The target was a ribosomal subunit interface protein from Chryseobacterium, with the sequence: MFDLPIEKAKILKQKTEDFKTKLNQEFITHSSSDKSIEIKISILGNIKEINTTASVDITHIIPLLNEAINEAKSIYEIRLAEMYQQEMKNLWNG

The starting binder was a nanobody (VHH), numbered sequentially along its chain: DVQLQASGGGSVQAGGSLRLSCVASQNISDKTFGGWYRQVPGSQRERVALIYGEATQYAGSVEGRFTISRDNAKNSIYLQMNNLKPEDSAVYYCRAYFDRFYWGQGTQVTVSS

A model of the two together, with the target as the first chain:
Amino acid sequence: MFDLPIEKAKILKQKTEDFKTKLNQEFITHSSSDKSIEIKISILGNIKEINTTASVDITHIIPLLNEAINEAKSIYEIRLAEMYQQEMKNLWNG
Amino acid sequence: DVQLQASGGGSVQAGGSLRLSCVASQNISDKTFGGWYRQVPGSQRERVALIYGEATQYAGSVEGRFTISRDNAKNSIYLQMNNLKPEDSAVYYCRAYFDRFYWGQGTQVTVSS
């Protein structure tokens, strides 16, 4: 990877931080198959809400939490890669 | 609700190719998070390939052999699978995010040695 001029590198760093802040305000919902457990999680991976329709053993929630985190991570990584590709085009091609 | 219809599975000899198709009942775009997953009996579904905009990601076991693509005009996400191996045998599911995640029905891929 080529080193960017320091001015362009600072712009990219700021846009990356702004993008992460934006992603932390976007959410997905991950649900159990019967929808008795719903987890609302930001694209950055912060859990916002856990809703249940019944009393649920915490050990049953853990796998669903890990699944929700993995889903958010997958979206985060590809969204970040897409943003980076667009910003590199802008910084090098004008 | 969105429906995803996966197709294109079948039986093929090792070294062969298949192309899976997933047609969505809603318009798709560069902003549609999409992907293909697969599952063998007794295991969890595993990620195979993801697409968002022009960005793609692949599981290490399929990188260089599989290609995910999107055709917005046909509301379709594709998985081109080349140089197939017996370990690629599985039920393949497409997945996409609109207002929430949706799964397609599985399509069976069987690769014989």

All structures and binding effects described here were predicted by computation, and none was measured.

The first variant, Y52N in the binder's CDR2, was predicted to bind more weakly than the starting design, which served as the initial baseline. Y52 had rested against target residues I78, R79 and E82 and formed a hydrogen bond with R79. Asparagine can form hydrogen bonds but probably could not cover this stretch of helix as the ring had. The variant could not be placed reliably on the target, so its contacts were unknown.

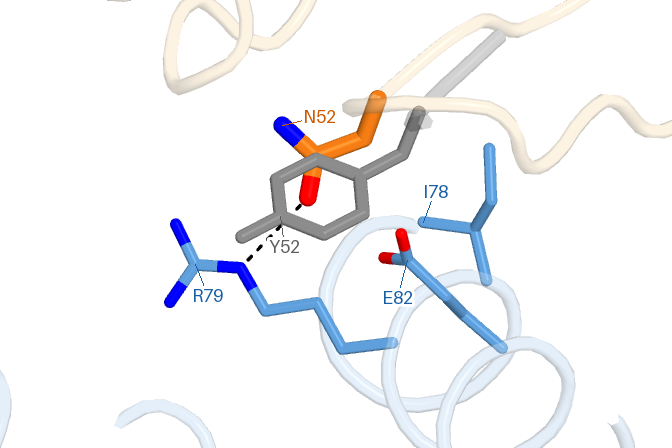
Binder change Y52N beside target I78, R79 and E82, with the old side chain in gray, the new one in orange and the target residues in blue. Throughout, dashed lines are the polar contacts of just the one model drawn; the text goes by what most predictions agree on, which may be fewer bonds.

Y52V, at the same position, was predicted to be deleterious. This variant also lacked a dependable binding geometry. Valine is nonpolar but short, and the result suggested that hydrophobicity alone could not replace a tyrosine reaching across target I78, R79 and E82.

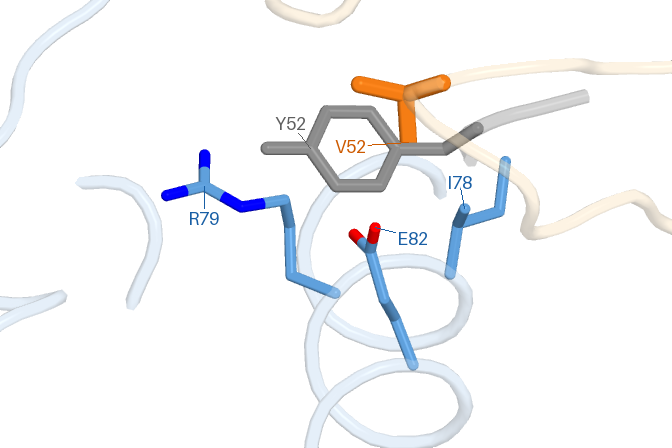
Binder change Y52V, shown with target I78, R79 and E82.

With Y52K, the binder was predicted to bind more weakly than the baseline. Lysine could in principle pair with target E82, but it would also bring a positive charge near target R79 and offer no flat face to I78. The modelled complex was too uncertain to show which of these effects mattered, and Y52 was retained.

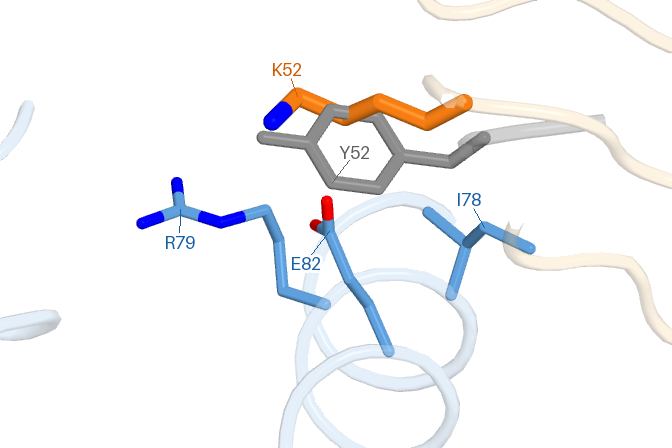
Binder change Y52K near target I78, R79 and E82.

In CDR1, the change F33N was predicted to be deleterious. Binder F33 had lain against S74, I75 and I78, a largely nonpolar patch on the target helix. No trustworthy placement emerged for the variant, although a small polar amide would be expected to make a poor partner for the two isoleucines.

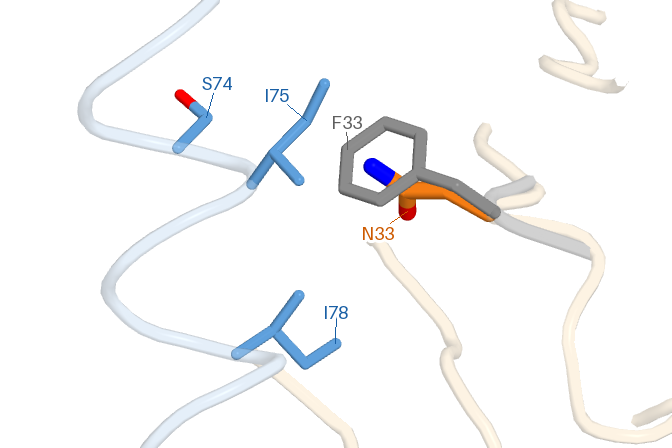
Binder change F33N with target I75, I78 and S74, the variant superimposed on the earlier design's pose.

The CDR2 change A55T was predicted to be neutral. The alanine had touched target I78 and E82, whereas the threonine's contacts could not be assigned with confidence. A slightly larger side chain bearing a hydroxyl brought no evident advantage, and the starting design remained the baseline.

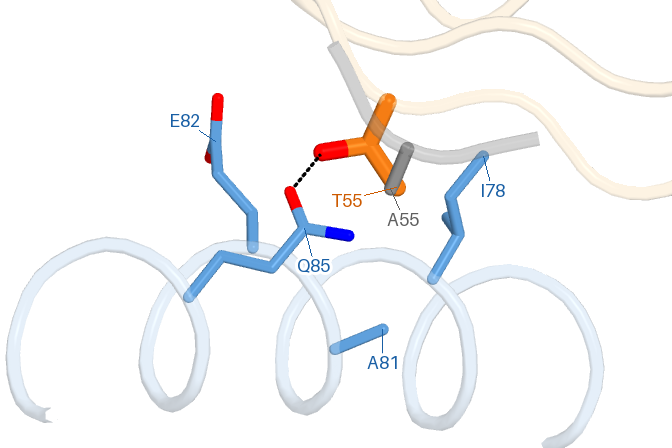
Binder change A55T alongside target I78, A81, E82 and Q85.

The Q57I variant, also in CDR2, was predicted to bind far more tightly. Glutamine had only grazed target E77 and I78, whereas isoleucine packed against both and reached A81. A branched hydrocarbon probably suited the surface formed by I78, A81 and the aliphatic part of E77 better than an amide did.

Elsewhere, binder R100 gained a hydrogen bond to target S31 and a salt bridge with target E38, while binder A55 lost its contact with target I78. The benefit may therefore have extended beyond local packing. Q57I was carried forward in the new baseline.

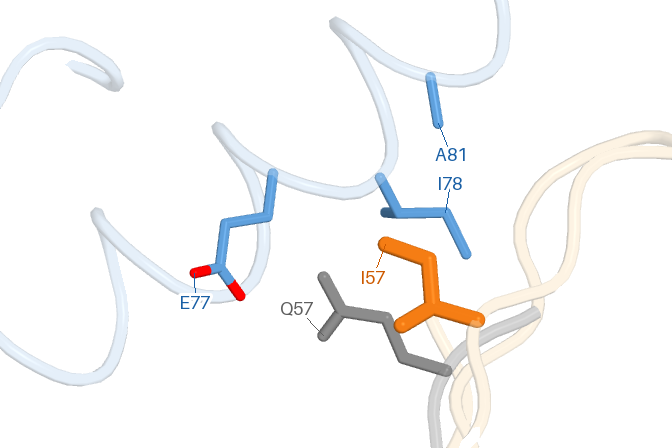
Binder change Q57I with target E77, I78 and A81.

On this background, the CDR2 change L50E was predicted to be beneficial. Leucine had made only marginal contact with target S74 and I78, and the glutamate sat close to target E77, a pairing of like charges that would ordinarily be unfavorable. In CDR3, binder R95 exchanged its packing and salt bridge with target E71 for a hydrogen bond to target S74, and binder Y97 gained contact with target I75.

The local contacts did not explain the improvement, which may have come from these adjustments elsewhere. The baseline now carried both Q57I and L50E.

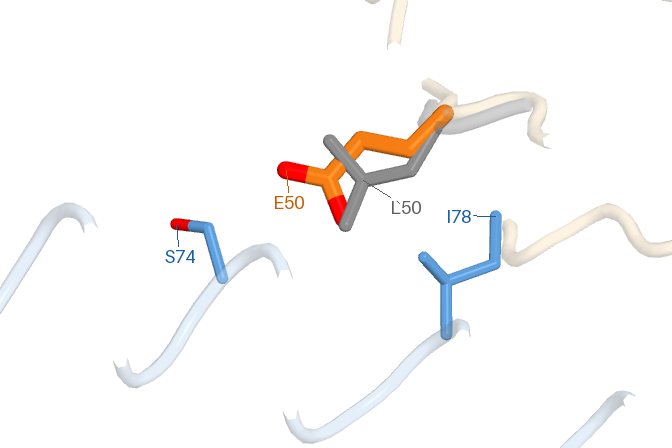
Binder change L50E, shown with target S74 and I78.

Y52V was tried again on the updated baseline and was predicted to be strongly deleterious. Here the tyrosine packed against target I78, R79 and E82, although it no longer formed a hydrogen bond with R79. Valine kept only the contact with I78, supporting the inference that position 52 needed a side chain broad enough to span neighboring turns of the helix.

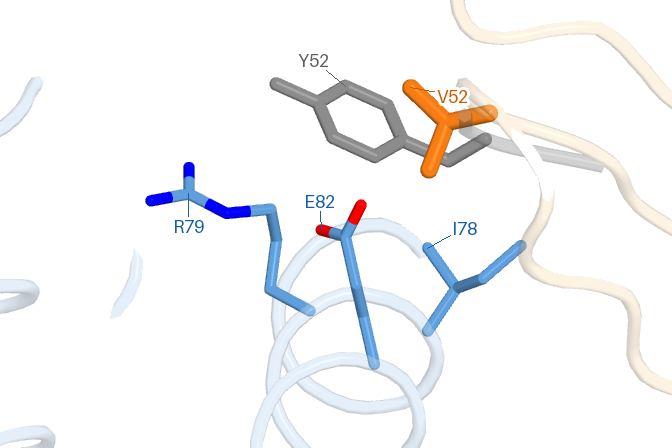
Binder change Y52V beside target I78, R79 and E82.

Histidine at this position, Y52H, was predicted to leave binding about the same. Its ring preserved the packing against target I78 and R79, and a hydrogen bond to target E82 took the place of tyrosine's packing on that residue. A smaller, more polar aromatic ring thus appeared adequate, but the change was not adopted.

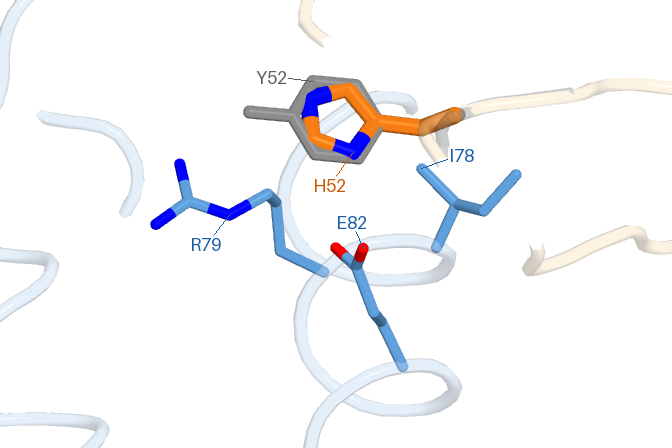
Binder change Y52H with target I78, R79 and E82.

The F33L variant was predicted to bind much more weakly. Leucine still met target I75 and I78 but lost phenylalanine's contact with S74. A salt bridge between binder D1 and target K35 also disappeared, as did a hydrogen bond from binder Y97 to the backbone of target T29, although binder A55 gained contact with target A81. Together with F33N, this suggested that the size and shape of the ring mattered as well as its nonpolar character.

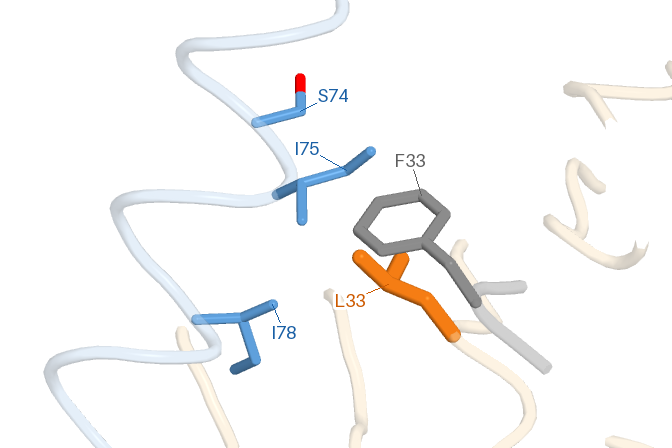
Binder change F33L near target S74, I75 and I78.

For Y52W, the predicted effect was neutral. Tryptophan covered target I78, R79 and E82 as tyrosine had, and it added a hydrogen bond to E82. The site evidently had room for a larger ring, but the extra bond brought no clear gain, perhaps because it replaced similar bonds to water. The baseline was unchanged.

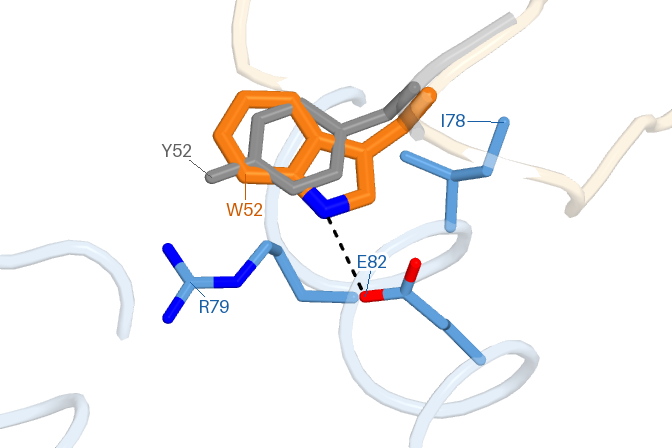
Binder change Y52W alongside target I78, R79 and E82.

Removing the tyrosine hydroxyl through Y52F was predicted to be neutral. Phenylalanine maintained the packing against target I78, R79 and E82, so the hydroxyl appeared dispensable. Across the variants at position 52, a flat aromatic ring was the feature that separated tolerated residues from the others. Tyrosine stayed in the baseline.

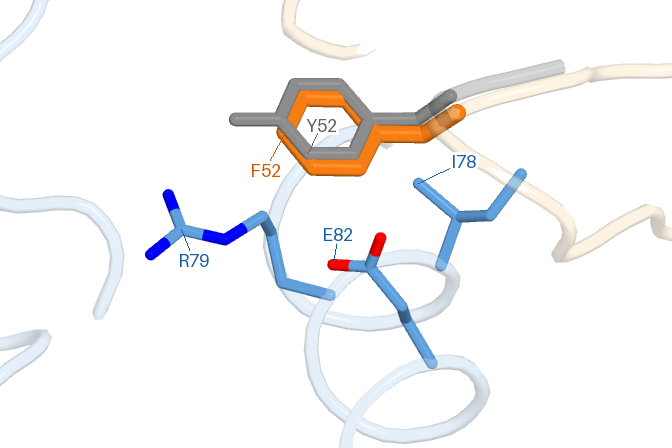
Binder change Y52F, shown with target I78, R79 and E82.

The I57R variant was predicted to bind more weakly than the baseline. Arginine kept isoleucine's contacts with target E77 and I78 and formed a salt bridge with E77, but the binder's framework residue R47 lost its own salt bridge to that glutamate. The new ion pair may simply have displaced an existing one, while putting a flexible, charged side chain where a compact nonpolar one had fitted.

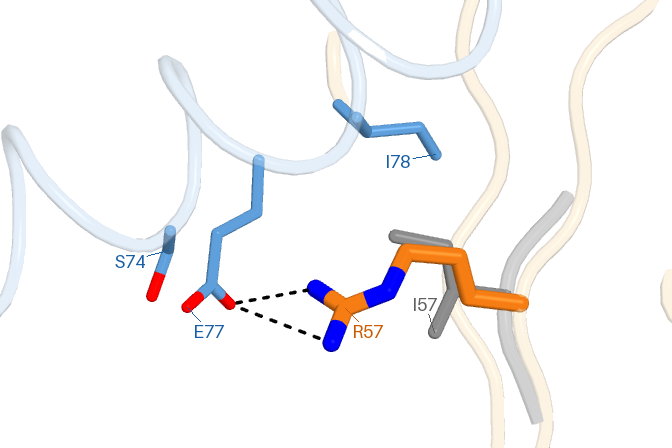
Binder change I57R with target S74, E77 and I78.

In CDR3, R95K was predicted to be deleterious. Arginine had donated a hydrogen bond to target S74, whereas lysine made no persistent contact with the target, and binder Y97 no longer packed against target I75. Positive charge alone was apparently insufficient. The longer reach and hydrogen-bonding geometry of arginine may have helped to seat this part of the loop.

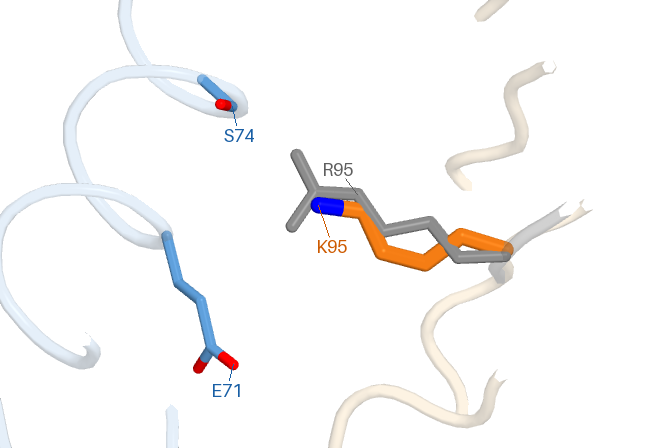
Binder change R95K beside target E71 and S74.

D99Y, in the same loop, was predicted to weaken binding greatly. Both aspartate and tyrosine only brushed target T29, so direct contacts did not account for the effect. The variant did lose the salt bridge from binder D1 to target K35 and the hydrogen bond from binder Y97 to the target T29 backbone. One possibility was that D99 supported a CDR3 conformation that the bulky, uncharged tyrosine disturbed.

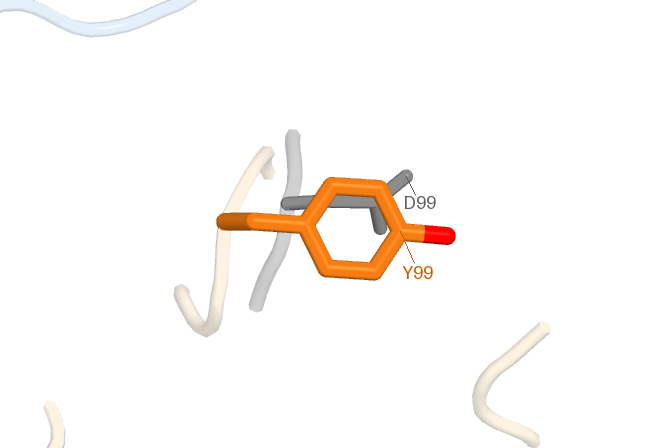
Binder change D99Y, with no target residue near enough to be drawn.

The CDR3 change F101V was predicted to be strongly deleterious. Phenylalanine had packed against target E71 and I75, and the valine variant could not be positioned with confidence. Its shorter side chain probably failed to reach across these residues, leaving part of the nonpolar surface of I75 uncovered.

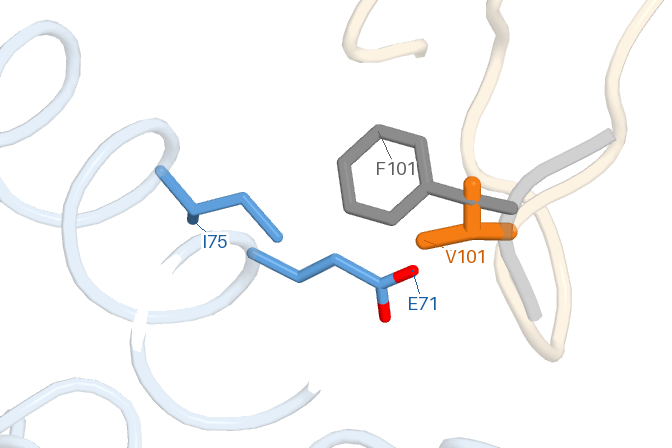
Binder change F101V near target E71 and I75.

With Y97R, the binder was predicted to bind far more weakly. Arginine retained the contacts with target I28 and I75 but not tyrosine's hydrogen bond to the backbone of target T29. Binder F33 also lost contact with target I75, and binder D1 lost its salt bridge with target K35, while binder I57 gained contact with target A81. Tyrosine may have suited this site because its rigid ring could lie against both isoleucines while positioning a hydrogen bond to the strand.

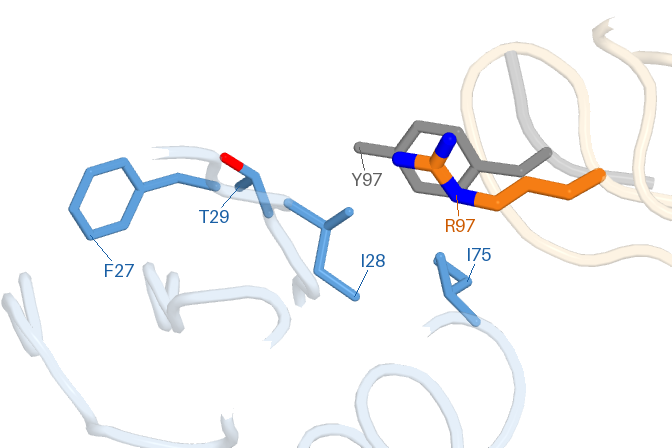
Binder change Y97R, shown with target F27, I28, T29 and I75.

The change I57K was predicted to be deleterious. Lysine formed a salt bridge with target E77 but gave up isoleucine's packing against E77 and I78. The hydrogen bond from binder R95 to target S74 and the contact between binder Y97 and target I75 were lost as well. As with arginine, a complementary charge at position 57 seemed a poor substitute for compact hydrophobic packing.

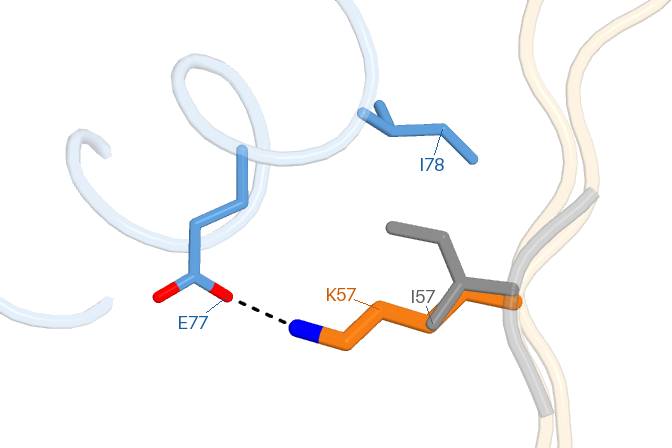
Binder change I57K alongside target E77 and I78.

The best design overall carried Q57I and L50E. It was predicted to bind far more tightly than the starting nanobody, and its interface was modelled with confidence. Its sequence was: DVQLQASGGGSVQAGGSLRLSCVASQNISDKTFGGWYRQVPGSQRERVAEIYGEATIYAGSVEGRFTISRDNAKNSIYLQMNNLKPEDSAVYYCRAYFDRFYWGQGTQVTVSS

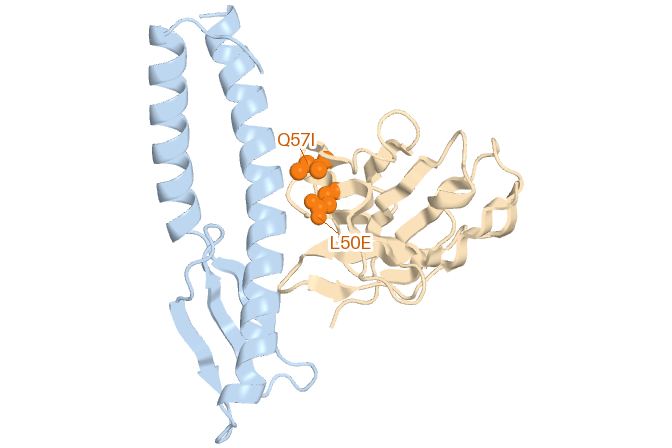
The whole final complex, with the target in pale blue, the binder in pale orange and the side chains changed by L50E and Q57I as orange spheres.

Taken together, the predictions favored a binder that covered the target helix around I75 and I78 with aromatic and nonpolar side chains. Phenylalanine was preferred at binder position 33, against target S74, I75 and I78, and at position 101, against target E71 and I75. Position 52 called for an aromatic ring over target I78, R79 and E82, with tyrosine, phenylalanine, histidine and tryptophan serving about equally. Isoleucine at position 57, against target E77 and I78, gave the largest predicted gain.

Around this core, the predictions favored tyrosine at binder position 97, linking target I28 and I75 with the T29 backbone, and arginine at position 95, bonded to target S74. Glutamate was preferred to leucine at position 50, and aspartate to tyrosine at position 99, for reasons that their direct contacts did not reveal. Binder D1, R47 and R100 formed modelled salt bridges with target K35, E77 and E38, respectively, but were never varied, so their individual contributions remained unknown. The changes to avoid, according to the predictions, were non-aromatic replacements at positions 33, 52, 97 and 101, a positive charge in place of I57, lysine in place of R95, and tyrosine in place of D99.